The target is an EfeO-type cupredoxin-like domain-containing protein, or possibly one domain of it, with this sequence: MTAAPATASPTVAVTDTPAPTETSAPVTETATPSPTNGGGQSVTIDLVAENVAFDTGTLTVPSGAEVTVSFDNRDSVPHNLAVYETVSADNPVFVGEIFSGPAQMTYTFTAPGEPGIYFFRCDVHPQQMTGDFIVE

Its site is built almost entirely from loops, and the binder modelled against it is a 118-residue nanobody that starts as: QVQLVQSGGGLVQAGGSLRLSCAASVRGIIINFMGWYRQAPGKQRELVADITDDGTTNYADSGKGRFTISRDNAKNTVYLQMNRLKPEDTAVYYCHAVNWTVGISEAWGQGTQVTVSS

The predicted pose of the binder on its target:
């Protein structure tokens, strides 16, 4: 079948922990045909912070996926990525380590199993750096 | 829970100066990140300046060259020195703090009015 593979992405990056890297991950890519259940999926996202802004206002992942975020902080001030159930930020899904740039950080976490629109932000700049974390 | 208490503000003629202060009620830790926002009537709240516990600062364009943020870590107090004030600086100014030494916590001050008359 076709098409929509979806995605490419790059995804294939492994964390930098193991073997400093060359144990490459298998690629997968997986795009999904149909709604993918959460079992076994992995997704990789590239995210950039620059000028106190994320480079996107929306992140989309499959329900229950193992998410790897390659986060590039191009600013000198601290940033992180954090994901919450709602904009109140009372119930975290994932809270990444806060770090100053220029530097990169890899975050890994499991996406929620319940589809819906969640919230992501930088905890240091919660008014300027926000977006929708969509779980499908 | 951290509480932020703001002081300073008020009415000043254009060209004048004001210094805003904001003190956190917590003792025994140094707040990682503090800053100032403002909100003019009918507008969204916007960043003015922020500062980390190691002194790294960031300024929005609106006050660049006229505003200076500083902090006293021993008192967990952040200051905003505003010079050469203009009528468009009229707004409610809010202090903001984020700490992540023991879990992430965030607080906002109550707001203080700054009014700059021509």
């Amino acid at each position: 079948m076709t098409a929509a593979p979806a995605t490419a992405s790059p995804t294939v990056a492994v964390t930098d922990t193991p073997a400093p890297t060359e144990t490459s991950a298998p690629v997968t890519e997986t795009a999904t045909p149909s709604p993918t259940n959460g079992g076994g999926q992995s997704v990789t996202i590239d995210l950039v912070a620059e000028n106190v802004a994320f480079d996107t206002g929306t992140l989309t992942v499959p329900s229950g996926a193992e998410v790897t975020v390659s986060f590039d902080n191009r600013d000198s001030v601290p940033h992180n990525l954090a994901v919450y159930e709602t904009v109140s930020a009372d119930n975290p899904v994932f809270v990444g380590e806060i770090f100053s740039g220029p530097a990169q950080m890899t975050y890994t976490f499991t996406a929620p199993g319940e589809p819906g629109i969640y919230f992501f932000r930088c905890d240091v700049h919660p008014q300027q750096m926000t977006g929708d974390f969509i779980v499908e | 829970q951290v509480q932020l208490v703001q002081s300073g503000g008020g009415l000043v003629q254009a060209g004048g100066s004001l210094r805003l202060s904001c003190a956190a009620s917590v003792r025994g830790i140094i707040i990682n990140f503090m800053g100032w926002y403002r909100q003019a009537p009918g507008k969204q709240r916007e960043l003015v300046a922020d500062i980390t516990d190691d002194g790294t600062t960031n300024y929005a364009d609106s006050g660049k060259g006229r505003f200076t943020i500083s902090r006293d870590n021993a008192k967990n107090t952040v200051y905003l020195q505003m010079n050469r004030l203009k009528p468009e600086d009229t707004a409610v100014y809010y202090c903001h703090a984020v700490n992540w030494t023991v879990g992430i916590s965030e607080a906002w001050g109550q707001g203080t009015q700054v009014t700059v008359s021509s």

Numbering runs sequentially along each chain and follows no antibody scheme. The target offers nonpolar surface at V52, V77, P78, V95, I98, V124 and P126, interspersed with polar residues such as N51, S76, D123, H125, Q127 and Q128. Every structure and binding outcome here comes from computation, not experiment. Each candidate is made from the running best, initially the starting design, and compared with it.

The first candidate, H96W+W100I, alters the binder's CDR3, where H96 rests on target P126 and W100 covers target P78, I98 and V124. The result is a large predicted loss. No reliable pose emerges, so the cause is uncertain: crowding at 96 and the removal of a broad ring at 100 are both plausible.

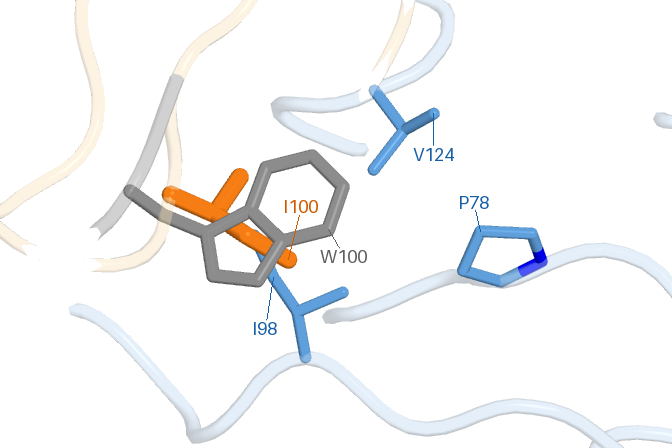
W100I is overlaid on the earlier pose, with the old side chain gray, the new one orange and target P78, I98 and V124 blue. The close-ups each come from a single predicted structure, whose polar contacts are dashed; the text counts only contacts that most of the models share.

T52W+I104N replaces a CDR2 threonine that touches target P78 and a CDR3 isoleucine lying against target V95, I98 and D123. The modelled interface deteriorates sharply, and the binder cannot be placed with confidence. An amide may suit the largely nonpolar patch poorly, or tryptophan may be too big beside P78.

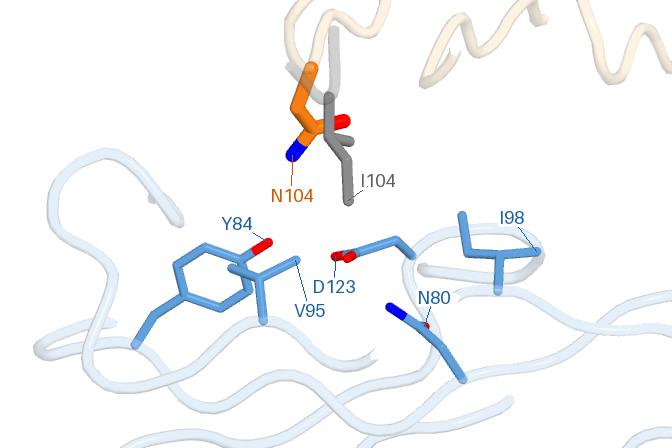
I104N is overlaid on the earlier pose near target V95, I98 and D123.

E106K reverses the charge of a CDR3 glutamate that forms a salt bridge with target R121. It is computed to be strongly unfavorable. There is no dependable pose to inspect, but repulsion between lysine and arginine is a reasonable inference.

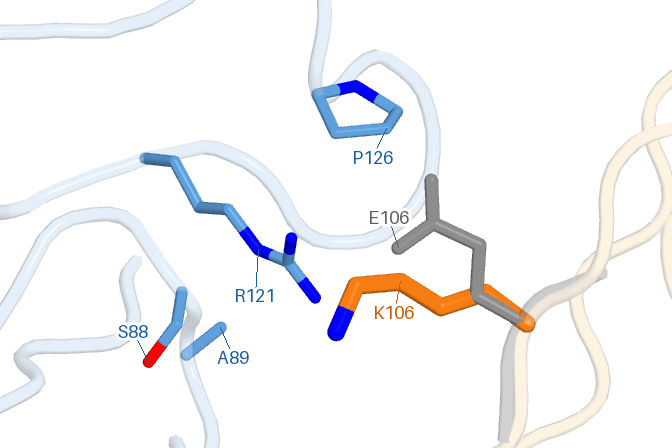
E106K is overlaid on the earlier pose near target R121 and P126.

E106L exchanges the same salt-bridging glutamate for an uncharged, nonpolar side chain. Predicted binding is essentially unchanged, and the mutation is not kept. Leucine only grazes target R121, D123 and P126. The salt bridge thus seems dispensable, which suggests that the trouble with lysine lies in the charge it adds.

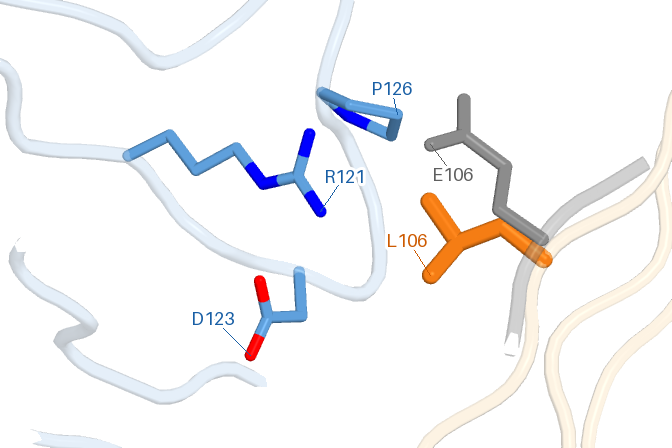
E106L is shown with target R121, D123 and P126.

In F33K+V98W, the residues replaced are a CDR1 phenylalanine set against target P78, V124 and H125, and a CDR3 valine that also meets V124. A large predicted loss follows, with no trustworthy pose. Burying a charge and forcing a bulky ring into a valine's space could each be responsible.

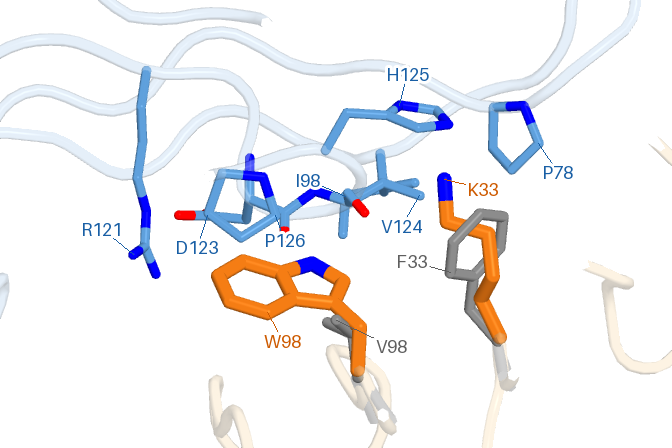
F33K+V98W is overlaid on the earlier pose around target P78, V124 and H125.

H96E puts an acid in place of the binder histidine that leans on target P126. The modelled interface holds about level, so the running best keeps H96. Glutamate still lies against P126, and binder E106 now does too. This contact apparently does not require a ring.

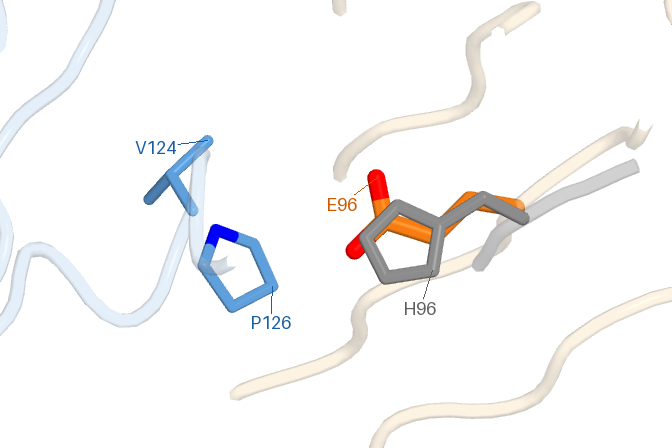
H96E is shown beside target V124 and P126.

V98G+I104F removes the binder side chain at 98, which touches target V124, and enlarges the one facing target V95, I98 and D123. The pair is computed to be highly unfavorable, and its placement is uncertain. Glycine may leave a gap or loosen CDR3, while a flat ring may fit badly where a branched chain sat.

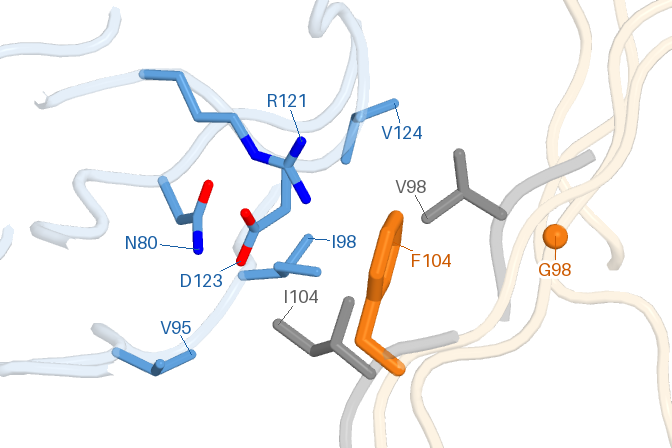
V98G+I104F is shown with target V95, I98, D123 and V124.

F33R+I104L substitutes arginine for the ring on target P78, V124 and H125, and moves the branch point of the side chain on target V95, I98 and D123. The predicted loss is again large, with no credible pose. A positive charge at 33 is a feature shared with F33K+V98W, though neither candidate isolates its effect.

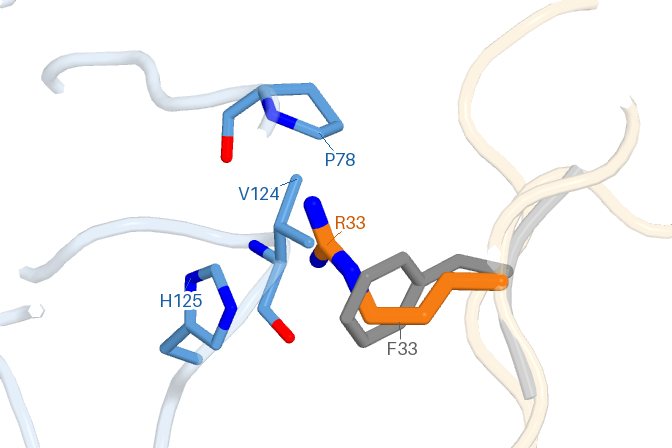
F33R is overlaid on the earlier pose against target P78, V124 and H125.

T52H introduces an imidazole ring at the CDR2 threonine that contacts target P78. The modelled interface improves, and this candidate becomes the running best. H52 stays against P78, while binder F33 extends its contacts to target V77. The longer side chain may cover the proline better and help settle the neighboring ring.

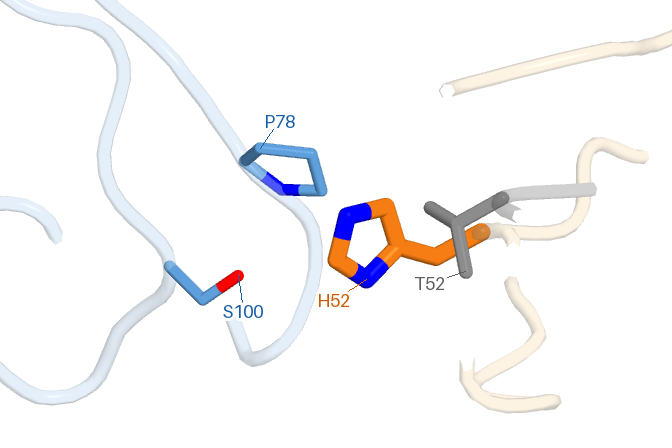
T52H is shown with target P78 and S100.

With H52 in place, I104M alters a binder isoleucine that now touches target I98 and D123. It brings a predicted loss. Methionine keeps D123 but gives up I98, suggesting that a flexible, unbranched chain fills this spot less well than compact isoleucine.

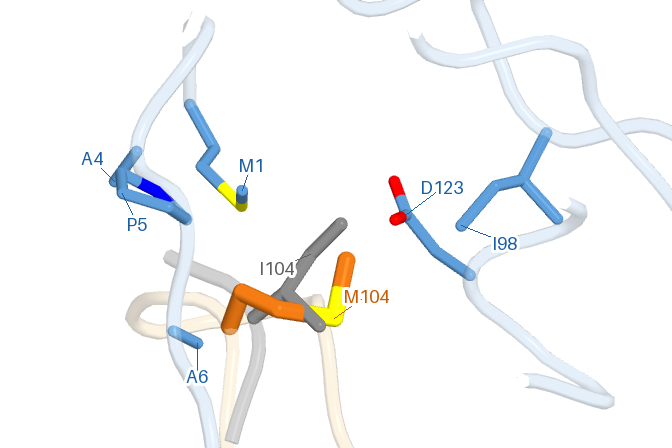
I104M is shown near target I98 and D123, with the old binder overlaid on the new pose.

T56S takes a methyl group from a CDR2 threonine that sits against target S76. This is computed to be strongly unfavorable. Serine makes no lasting contact, and elsewhere binder F33 loses target V77 and binder I104 loses target I98. The methyl may help seat the whole binder, which would explain so widespread a response.

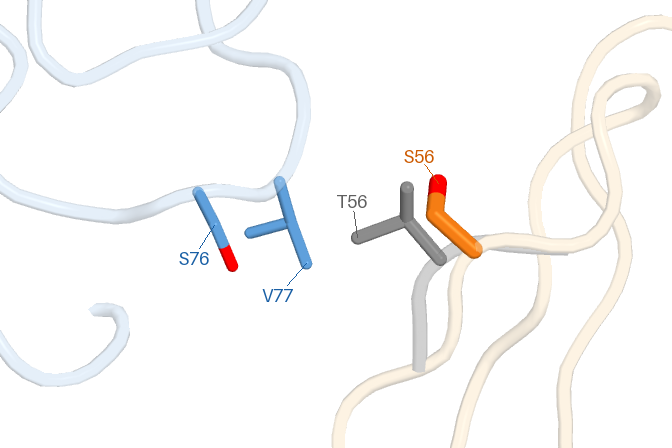
T56S is shown beside target S76 and V77.

N58F places an aromatic ring where a CDR2 asparagine only skims target V52 and V77. The outcome is a predicted gain, and F58 joins H52 in the running best. The ring lies against target N51, V52 and V77, and binder T56 also reaches V77. Phenylalanine probably buries valine surface that the small polar amide leaves exposed.

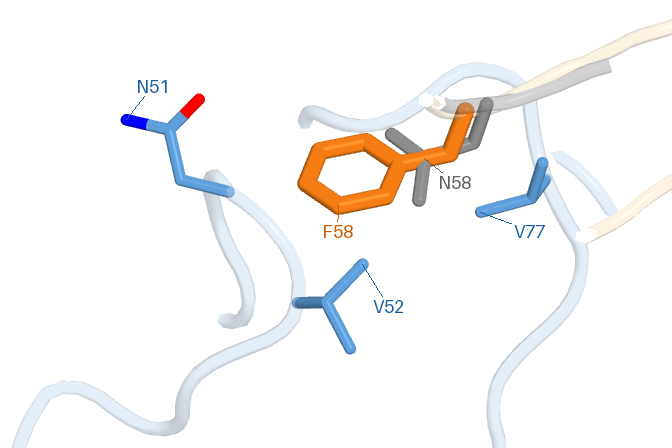
N58F is shown with target N51, V52 and V77.

D50Q lengthens and neutralizes the CDR2 aspartate that hydrogen-bonds to target H125. The modelled interface deteriorates greatly. Glutamine still bonds to H125, but the pose shifts: binder L47, T56 and F58 part from target Q128, V77 and N51, respectively, while binder E106 picks up P126. Keeping the bond with a longer side chain seems to cost packing elsewhere.

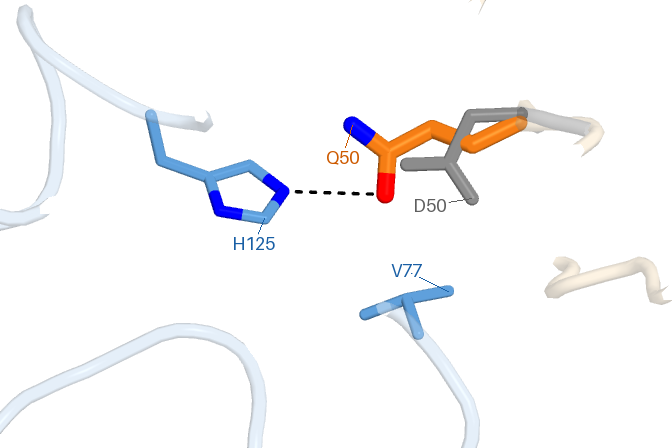
D50Q is shown with target V77 and H125, the old binder overlaid on the new pose.

F33L swaps the CDR1 ring spanning target V77, P78, V124 and H125 for a smaller hydrophobic group. A large predicted loss results. Leucine retains P78 and V124 but reaches neither V77 nor H125. Nonpolar character alone appears insufficient here, and the breadth of the ring probably matters.

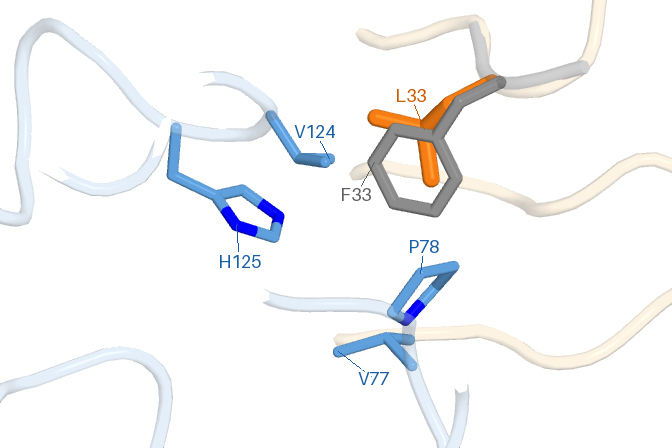
F33L is shown among target V77, P78, V124 and H125.

H52K+E106D changes the binder histidine on target P78 and shortens the glutamate, which by now only brushes target P126. The pair is computed to be favorable, and both mutations are carried forward. K52 lies on P78, D106 remains marginal at P126, and binder T56 loses target V77. These contacts do not explain the gain, and neither mutation can be credited alone.

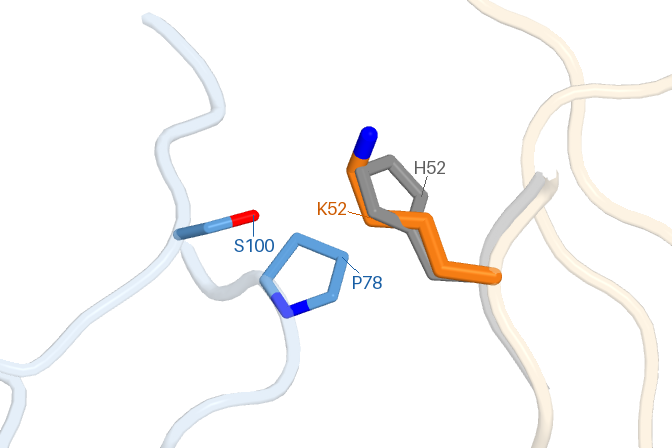
H52K is shown with target P78 and S100.

D50V puts a branched hydrocarbon in place of the aspartate bonded to target H125. The predicted loss is large. The binder adopts a different pose, in which the hydrogen bond is gone and valine makes only glancing contact with target V124. Together with D50Q, this suggests that the position needs both the short reach and the polar end of aspartate.

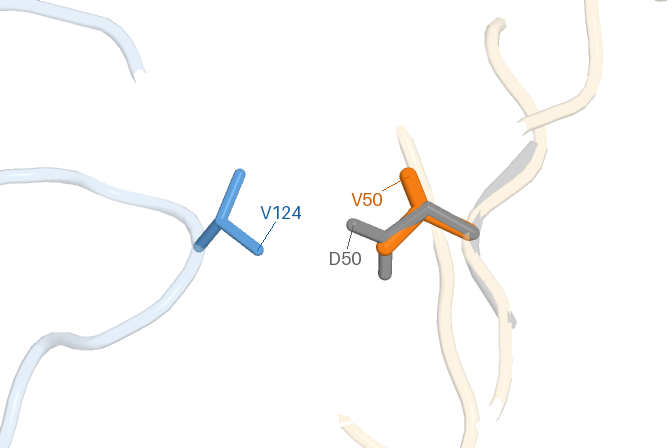
D50V is shown near target V124, with the old binder overlaid on the new pose.

T56G+D106N strips away the binder side chain on target S76 and neutralizes the aspartate at the fringe of target P126. The modelled interface deteriorates severely. Neither new residue holds a stable contact with the target. The T56S result makes glycine the likelier cause, although a contribution from D106N cannot be excluded.

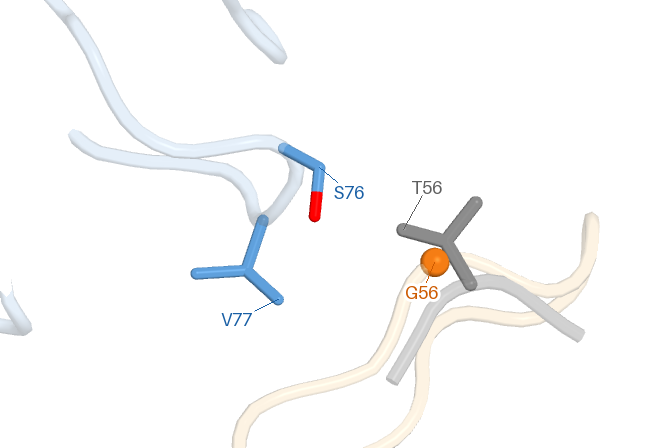
T56G is shown beside target S76 and V77.

F58N restores the original asparagine where the binder's ring covers target N51, V52 and V77. The reversal is computed to be highly unfavorable. Asparagine keeps only V77, and binder T56 comes away from target S76. The ring therefore seems both to supply its own packing and to steady the adjoining part of CDR2.

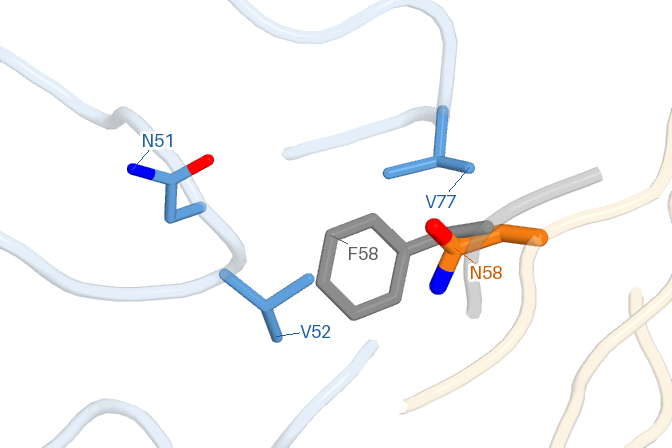
F58N is shown with target N51, V52 and V77.

The best design overall is T52K+N58F+E106D, a large predicted gain over the start, with a confidently modelled interface. Its sequence is: QVQLVQSGGGLVQAGGSLRLSCAASVRGIIINFMGWYRQAPGKQRELVADIKDDGTTFYADSGKGRFTISRDNAKNTVYLQMNRLKPEDTAVYYCHAVNWTVGISDAWGQGTQVTVSS

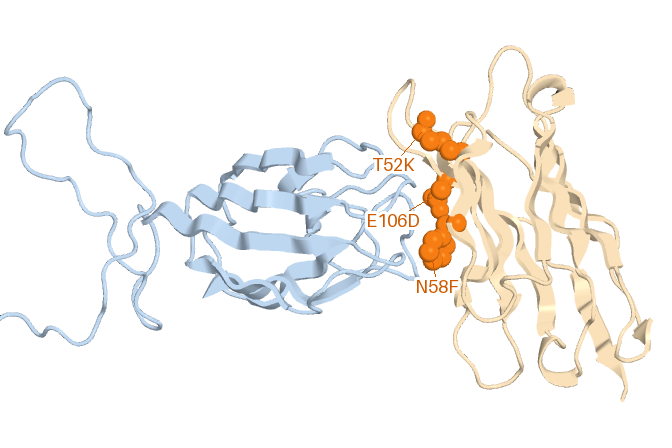
The final complex is shown with the target pale blue, the binder pale orange and the side chains of T52K+N58F+E106D as orange spheres.

For this target, the predictions favor a binder that covers the nonpolar loop surface with aromatic rings and sets a short polar side chain beside them. Binder F33 spans target V77, P78, V124 and H125, and binder F58 covers target N51, V52 and V77. Aspartate at 50 supplies the hydrogen bond to target H125, while the beta-branched T56 and I104 fit against target S76 and I98, respectively. Position 52 accommodates histidine or lysine over target P78, although lysine is seen only together with E106D.

The rest of the modelled interface comes from binder H96, V98 and W100, which lie on target P126, V124, P78 and I98, and from the unmutated framework residues Y37, R45, L47 and W108, mainly around target Q127 and Q128. Keeping V98 and W100 is prudent, though they are changed only within paired mutations. There is some latitude at 96, which tolerates glutamate, and at 106, where the initial salt bridge appears optional.

The predictions disfavor shrinking the rings at 33 and 58, trimming T56, replacing D50 with a longer or nonpolar residue, using methionine at 104, and placing lysine at 106 near target R121. Less directly, they also argue against a positive charge at 33. Even conservative mutations can be costly on this surface, where the shape of a side chain appears to count as much as its chemical class.